The target was a tail fiber assembly protein from Enterobacterales.

Target sequence: MNYIFSAKNNAFYPVDMKDDYVIAGTWPEDGTLIDEEVFSKYALNLPPVGKIRGSEAGLPVWIDAPSLSHDEIVAIAEQKKSALRATADSEIAWRQDAVDVAMANEQEIDGLVKWKKYRVLLMRVDISKAPDINWPGVPA

Starting nanobody, numbered sequentially along the chain: QLQLVESGGGLVQAGGSMRLSCAASGTISSYLVGWHRQAPGKQRELVAKIFRSYIVYDDSVKGRFTISRDNTKNTVYLQMNSLKVEDTAVYYCAAYDALFPGPEYWGQGTQVTVSS

Predicted complex (target, then binder):
């Protein structure tokens, strides 16, 4: 299986589908044929910690992930906190309904307590300390 | 934005079999899809991954687990045979586009419990 890598698009294109890409007008002009080992390394593995895929001399390489400003890092942490809270709210709400209508089983009551404790800890997270945040563990 | 939903988990006796499914909300043909697991008190670890005909297994599951995909259903499967107590974990499906830049997507997980 043969691929080309486009440094411009930071993308791999299968050579056996070239005609389809040409018909669509999306075959890259800057493609470099790469061997299977290079494809496996940069397409079939997650980047090393702190790295992203980039290019050098038309070939893929790992480069340092772009640095983010403190405000951008805090904004990402705020989004994560909001998403985790939405999940906790949902997990609590239906279990609370089961308790309120006297239909809760033992696992549902236990889970309600665990999710409430989790939500309390989550709401205490100080996102201004990003990226050094100790997120509470999600209940099983 | 791709959504992944795992199913098929539950309680099984040691030596038994179970099949997990990971249903994707869209086309996954260019995606590397993997099954990961996290046992209590341990780090999440790769179990198996698949991209087209490229398949890799963790050594602890080789010969017992089989990953496969059905592109017409946008679904990836993990067939687990000869299950052991140490296979007890939450199993997660993950996918990322192997060809183009993009984010990594994760499912919610499905519990697998192997009793002796």

All structures and outcomes here were computed, and none was measured.

## Mutant 1

The nanobody's CDR3 received p.Tyr96Val and p.Phe100Tyr, a pair favored by the calculation. Val96 still packed against target Leu46 but gave up the tyrosine's hydrogen bond to the target's Asn45 backbone. Phe100 had rested on target Ala11 and Tyr13; Tyr100 kept the Ala11 contact and hydrogen-bonded to target Tyr21 and, through its backbone, to Arg53. These polar contacts may have outweighed the loss, though neither substitution was isolated. Both were carried forward in the new incumbent.

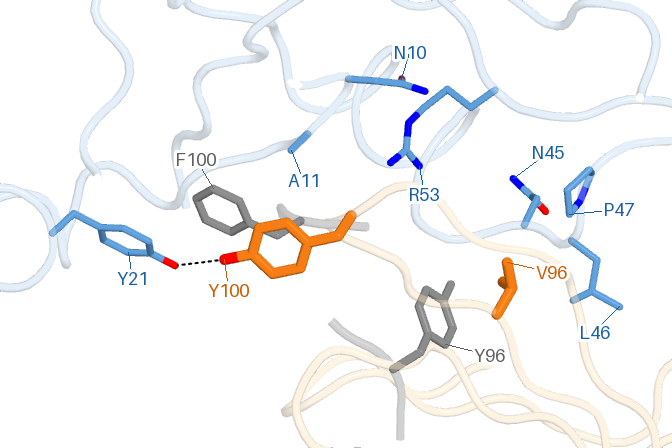
Close-up of p.Tyr96Val and p.Phe100Tyr, with old side chains gray, new ones orange, and target residues, including Ala11, Tyr21, Leu46 and Arg53, blue. In every panel, a dashed line is a polar contact in that particular model; only those that persist from model to model count as bonds in the text.

## Mutant 2

Combining p.Lys49Leu in CDR2 with p.Leu99Phe in CDR3 was predicted to be very harmful. Lys49 had hydrogen-bonded to target Asn45 and the Leu44 backbone, which a leucine side chain cannot do. Leu99 had packed against target Phe39 while its backbone bonded to target Phe12 and Arg53. The mutant could not be placed reliably, so lost hydrogen bonds and a poorly fitting ring both remained possible causes.

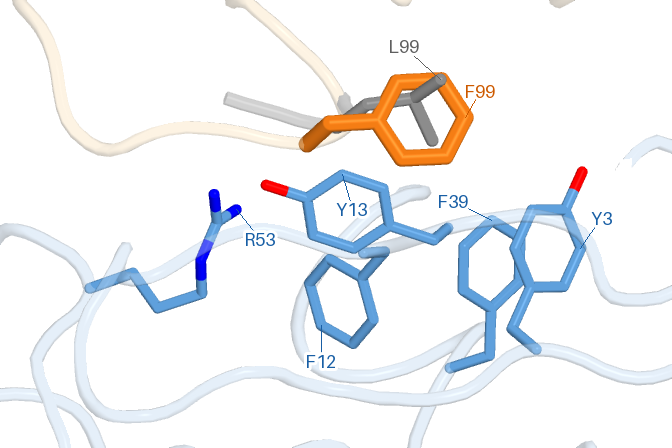
The p.Leu99Phe substitution overlaid on the incumbent's pose, near target Tyr3, Phe12 and Phe39.

## Mutant 3

The calculation strongly disfavored p.Lys49Thr together with p.Pro101Tyr in CDR3, and no convincing complex emerged. Threonine is polar but probably too short to reach the lysine's partners, target Leu44 and Asn45. Pro101 had sat against target Asn10, and tyrosine there would both add bulk and free the loop's backbone.

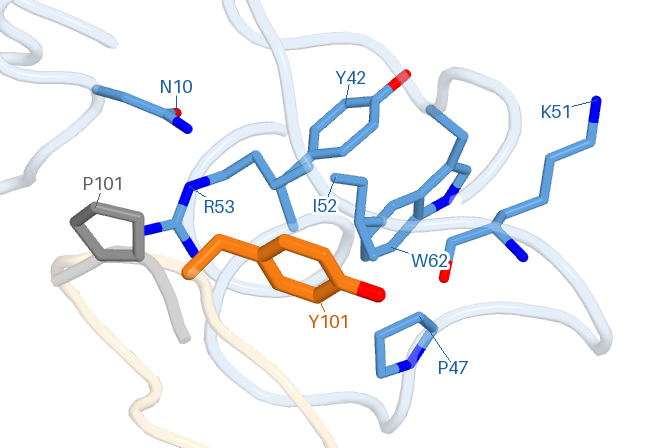
The p.Pro101Tyr substitution on the incumbent's pose, beside target Asn10, Tyr42 and Trp62.

## Mutant 4

On its own, p.Ala98Ile in CDR3 was predicted to be severely harmful. Ala98 had lain against Ala43 in a target helix, with its backbone hydrogen-bonded to target Arg53. Isoleucine left the binding mode unresolved. Two alanines allow a very close approach, so the likely reading was that a larger side chain had no room.

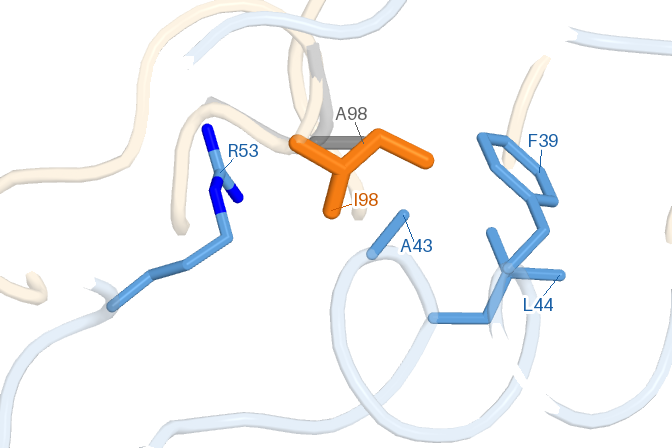
The p.Ala98Ile substitution on the incumbent's pose, with target Phe39, Ala43, Leu44 and Arg53.

## Mutant 5

The pair p.Val96Met and p.Tyr100Ser was predicted to be harmless but no improvement, and the incumbent stayed. Met96 packed against target Leu46 as valine had. Ser100 only grazed target Ala11 and Arg53, without the tyrosine's hydrogen bonds.

Elsewhere, binder Arg52 gained a salt bridge to target Asp16, and binder Leu99 and Glu104 gained packing against target Phe12 and Leu46, respectively. Binder Leu32 lost contact with target Asn45, binder Trp106 left target Leu46, and the Leu99 backbone lost its bond to target Arg53. Either the gains offset the losses, or Tyr100 mattered less than its contacts suggested.

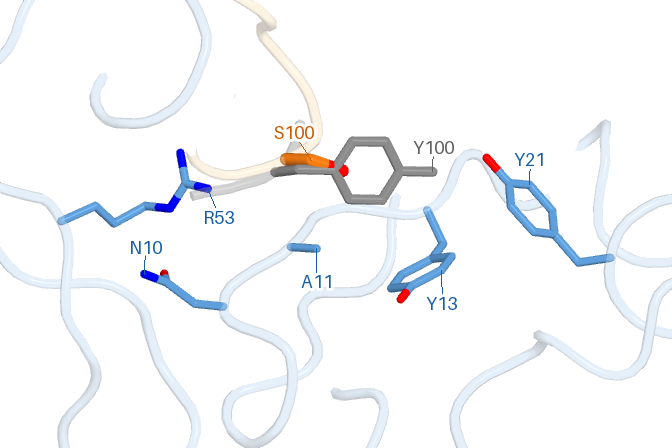
The p.Tyr100Ser substitution beside target Ala11, Tyr21 and Arg53.

## Mutant 6

Introducing p.Leu32Ile in CDR1 and p.Tyr54His in CDR2 was heavily disfavored by the calculation. Both original residues had packed against Leu44 in a target loop, and Leu32 also reached the neighboring Asn45. Moving a branch point and introducing a smaller, more polar ring could each have disturbed this hydrophobic cluster, but there was no dependable model to inspect.

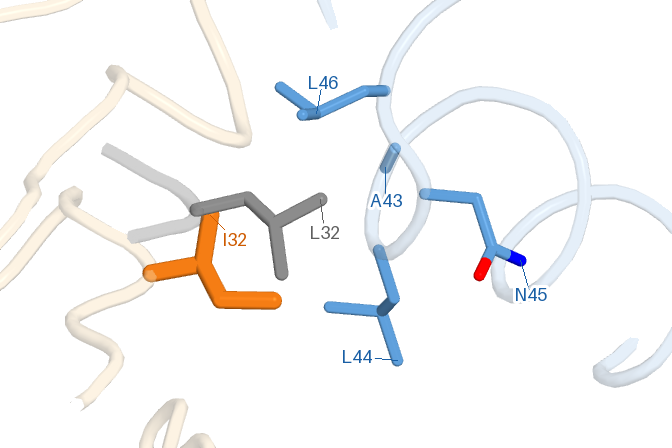
The p.Leu32Ile substitution beside target Ala43, Leu44, Asn45 and Leu46.

## Mutant 7

Together, p.Lys49Ile and p.Pro101Leu were predicted to be very harmful, and the nanobody found no well-defined position. Isoleucine could not supply the lysine's hydrogen bonds to target Leu44 and Asn45, while leucine replaced the compact proline ring next to target Asn10. As in mutant 3, the two positions' effects could not be separated.

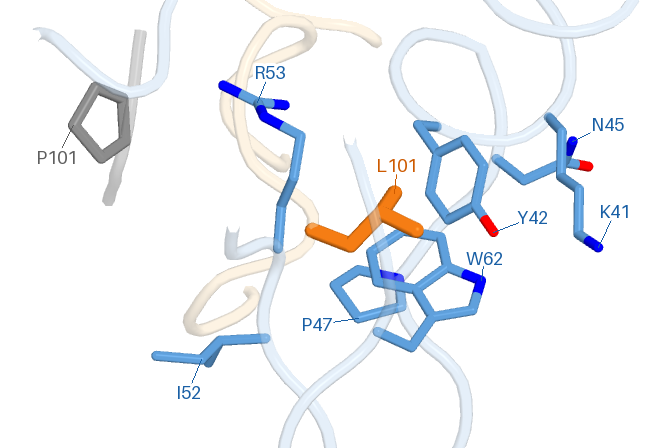
The p.Pro101Leu substitution on the incumbent's pose, near target Tyr42, Pro47 and Trp62.

## Mutant 8

The single substitution p.Leu32Thr was strongly disfavored by the calculation. Leucine had covered target Leu44 and Asn45, whereas threonine gave no trustworthy arrangement. Being shorter, branched at the beta carbon and polar, it was probably a poor partner for the target's leucine.

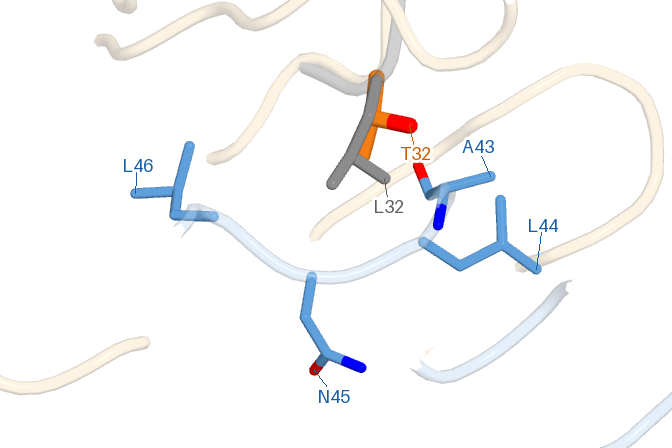
The p.Leu32Thr substitution on the incumbent's pose, facing target Leu44 and Asn45.

## Mutant 9

At the same position, p.Leu32Val was predicted to be harmful, though less so than threonine. Val32 still packed against target Leu44 but no longer against Asn45, and a new salt bridge from binder Arg52 to target Asp16 did not compensate. Valine and threonine have nearly the same shape, so the comparison suggested that hydrophobic character preserved the contact, while leucine's extra reach improved it.

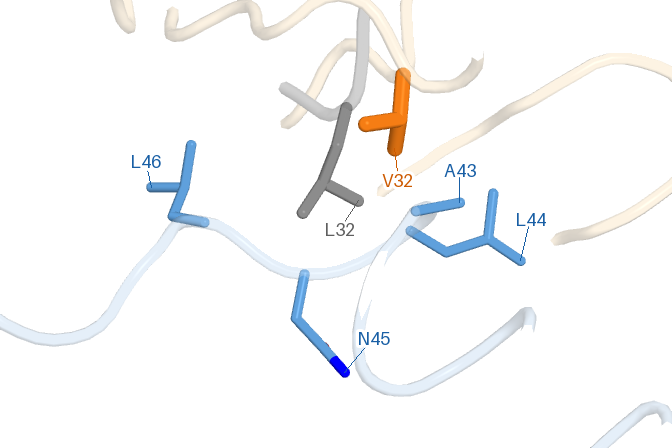
The p.Leu32Val substitution next to target Leu44 and Asn45.

## Mutant 10

A mutant carrying p.Leu32Met and p.Ala98Met was sharply disfavored by the calculation, with no credible docking. Methionine might have imitated leucine against target Leu44, but it is much longer than the alanine that faced target Ala43. Crowding at binder position 98 would agree with mutant 4, although position 32 may have contributed.

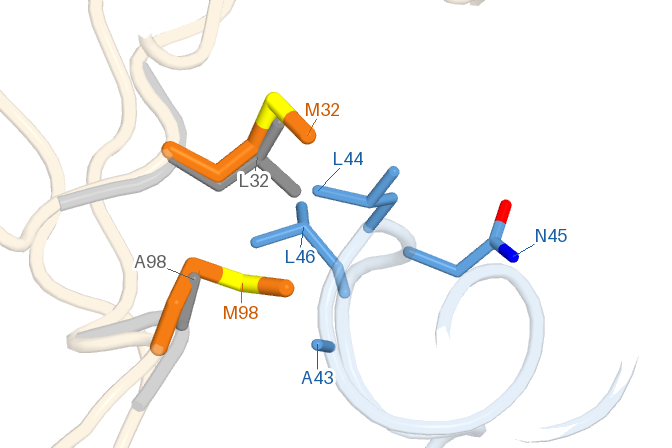
The p.Leu32Met and p.Ala98Met substitutions on the incumbent's pose, with target Ala43, Leu44 and Asn45.

## Mutant 11

Pairing p.Phe51Tyr in CDR2 with p.Leu99Trp was predicted to be severely harmful. Binder Phe51 and Leu99 had converged on target Phe39, with Phe51 also touching target Leu44. A hydroxyl could be costly to bury in that nonpolar patch, and tryptophan might have been too broad. The complex was too uncertain to distinguish these explanations.

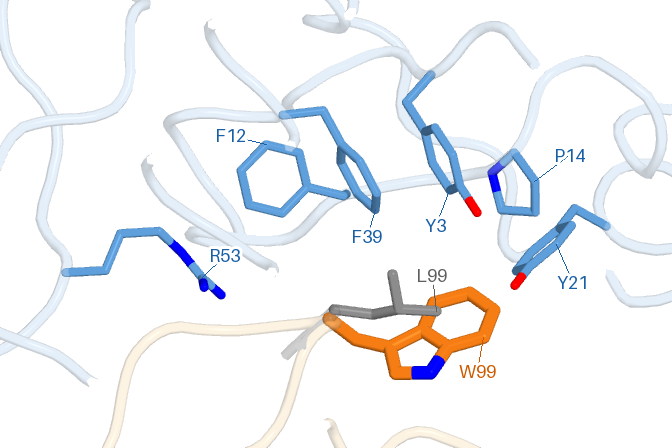
The p.Leu99Trp substitution on the incumbent's pose, among target Phe12, Pro14 and Phe39.

## Mutant 12

Tested alone, p.Pro101Tyr was strongly disfavored by the calculation. Replacing the proline that lay against target Asn10 was enough to lose a reliable binding mode, so mutant 3 could be explained without its change at Lys49. Proline probably suited this site by being compact, by holding CDR3 in shape, or both.

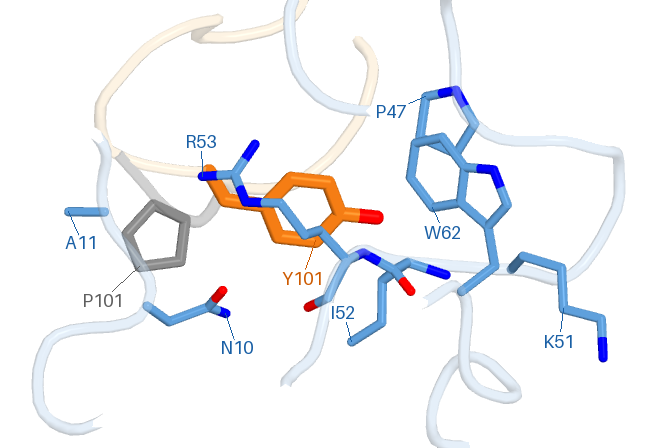
The p.Pro101Tyr substitution on the incumbent's pose, near target Asn10, Arg53 and Trp62.

## Mutant 13

The substitution p.Ala98Leu was predicted to be very harmful. Where alanine had fitted against target Ala43, leucine yielded no settled complex. Since leucine lacks isoleucine's beta branch and fared similarly, size looked like the common problem.

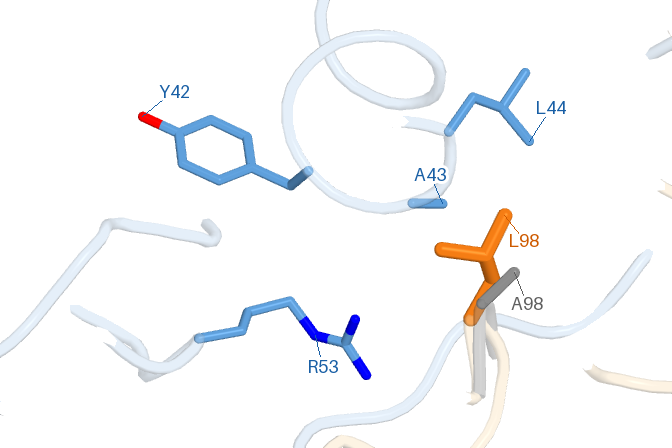
The p.Ala98Leu substitution on the incumbent's pose, beside target Tyr42, Ala43 and Arg53.

## Mutant 14

The calculation favored p.Leu99Tyr with p.Tyr100Ala, and this mutant became the incumbent. Tyr99 kept the main-chain hydrogen bond to target Phe12 and the packing against Phe39. It lost the backbone bond to target Arg53 but added packing against target Phe12 and Pro14. Ala100 merely brushed target Ala11 and Arg53, giving up the tyrosine's hydrogen bonds.

The nanobody also shifted, so that its Leu32 contact and Lys49 hydrogen bond with target Asn45 were lost, as was its Val96 contact with target Leu46. Fuller coverage of the target's aromatic patch plausibly paid for this, but the smaller residue at position 100 may also have helped.

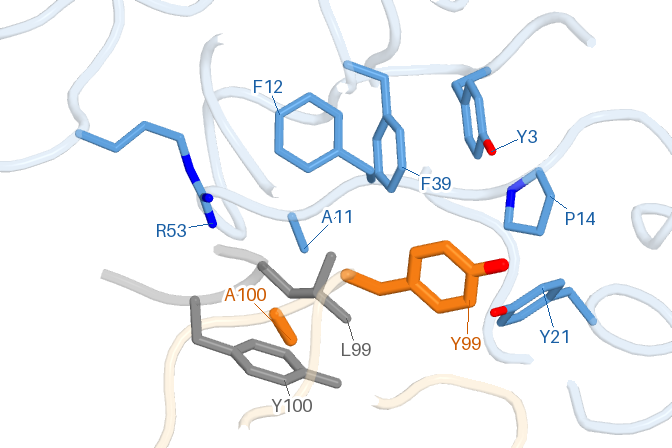
The p.Leu99Tyr and p.Tyr100Ala substitutions with target Ala11, Phe12, Pro14 and Phe39.

## Mutant 15

Against the new incumbent, p.Tyr54His plus p.Tyr99Ile was predicted to be highly harmful, and the model gave no firm placement. Isoleucine probably could not span target Phe12, Pro14 and Phe39 as Tyr99 had. However, histidine also replaced the tyrosine lying against target Leu44, as in mutant 6, and could have been responsible.

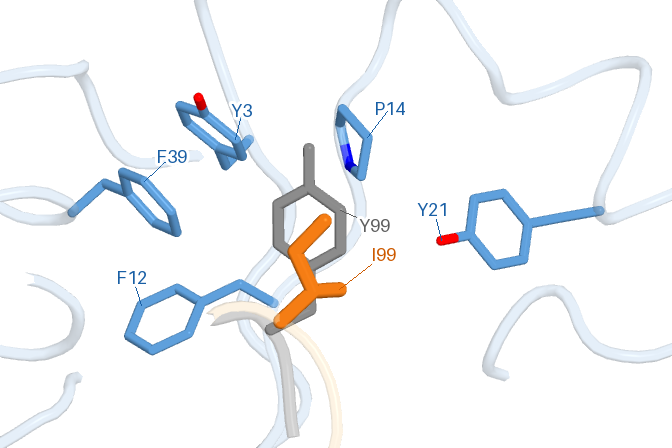
The p.Tyr99Ile substitution on the incumbent's pose, among target Phe12, Pro14 and Phe39.

## Mutant 16

The CDR2 pair p.Phe51Tyr and p.Tyr54Ile was heavily disfavored by the calculation. Both original rings had packed against target Leu44, and Phe51 against target Phe39 too. No reliable geometry remained, perhaps because one substitution added polarity to this patch while the other removed a flat packing surface.

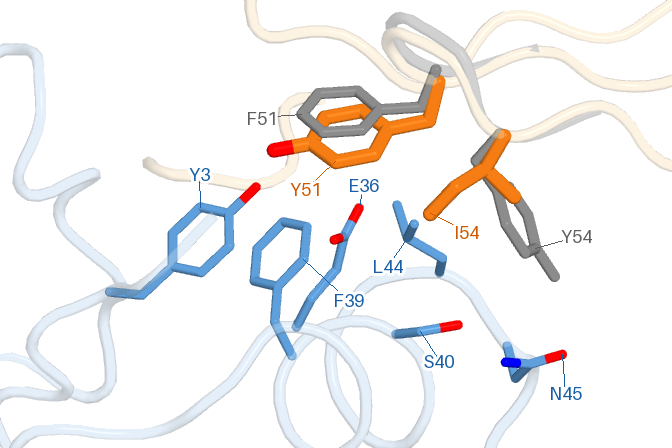
The p.Phe51Tyr and p.Tyr54Ile substitutions on the incumbent's pose, near target Phe39, Ser40 and Leu44.

## Mutant 17

In CDR3, p.Ala100Arg was predicted to be helpful and was kept. Like alanine, arginine made only glancing contact with target Ala11 and Arg53, so the contacts did not explain the gain.

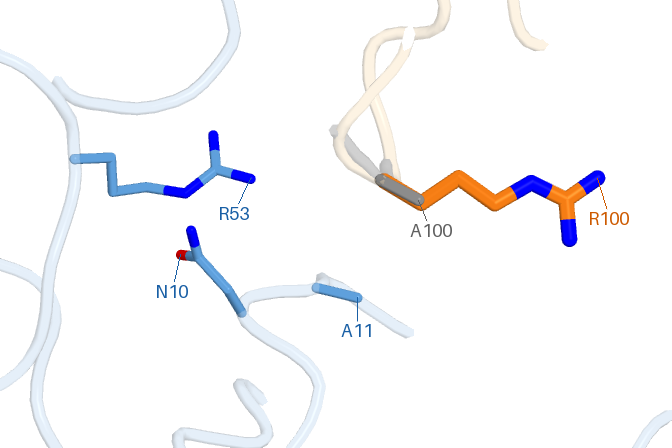
The p.Ala100Arg substitution beside target Asn10, Ala11 and Arg53.

## The resulting design

Mutant 17 ranked best overall, with this sequence: QLQLVESGGGLVQAGGSMRLSCAASGTISSYLVGWHRQAPGKQRELVAKIFRSYIVYDDSVKGRFTISRDNTKNTVYLQMNSLKVEDTAVYYCAAVDAYRPGPEYWGQGTQVTVSS

It differed from the start by p.Tyr96Val, p.Leu99Tyr and p.Phe100Arg. The calculation favored it over the start by a wide margin, although confidence in its modelled interface was only moderate.

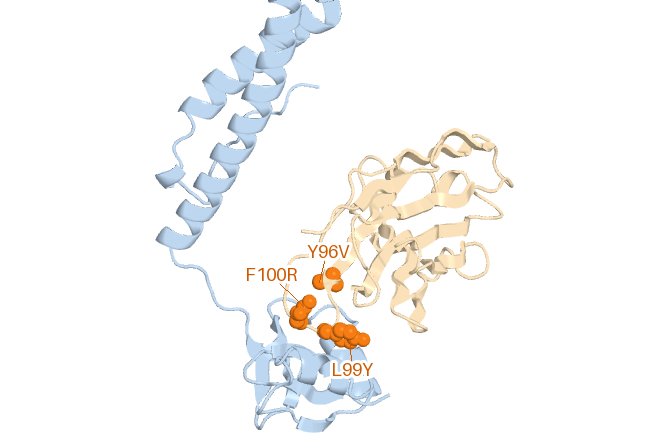
The whole final complex, with the target pale blue, the binder pale orange, and side chains that differ from the start as orange spheres.

## What the predictions favored

The predictions favored a binder that covered target Leu44 and Phe39 with hydrophobic and aromatic side chains. Binder Leu32, Phe51 and Tyr54 gathered around target Leu44, while Lys49 hydrogen-bonded to that residue's backbone. The evidence was clearest at position 32, where leucine outranked valine and polar threonine did much worse. Every mutant altering position 49, 51 or 54 was strongly disfavored, but each carried a second substitution, so the case for keeping the lysine and the two rings was less direct.

In CDR3, the preferred design laid Tyr99 across target Tyr3, Phe12, Pro14 and Phe39, with a main-chain bond to Phe12. Binder position 96 accommodated valine or methionine, and position 100 accepted varied side chains, with arginine preferred to alanine. Around Tyr99, the predictions called for a small alanine at position 98 and proline at 101. The clearest things to avoid were added bulk at 98, a large replacement for Pro101, and a shorter or polar side chain at 32.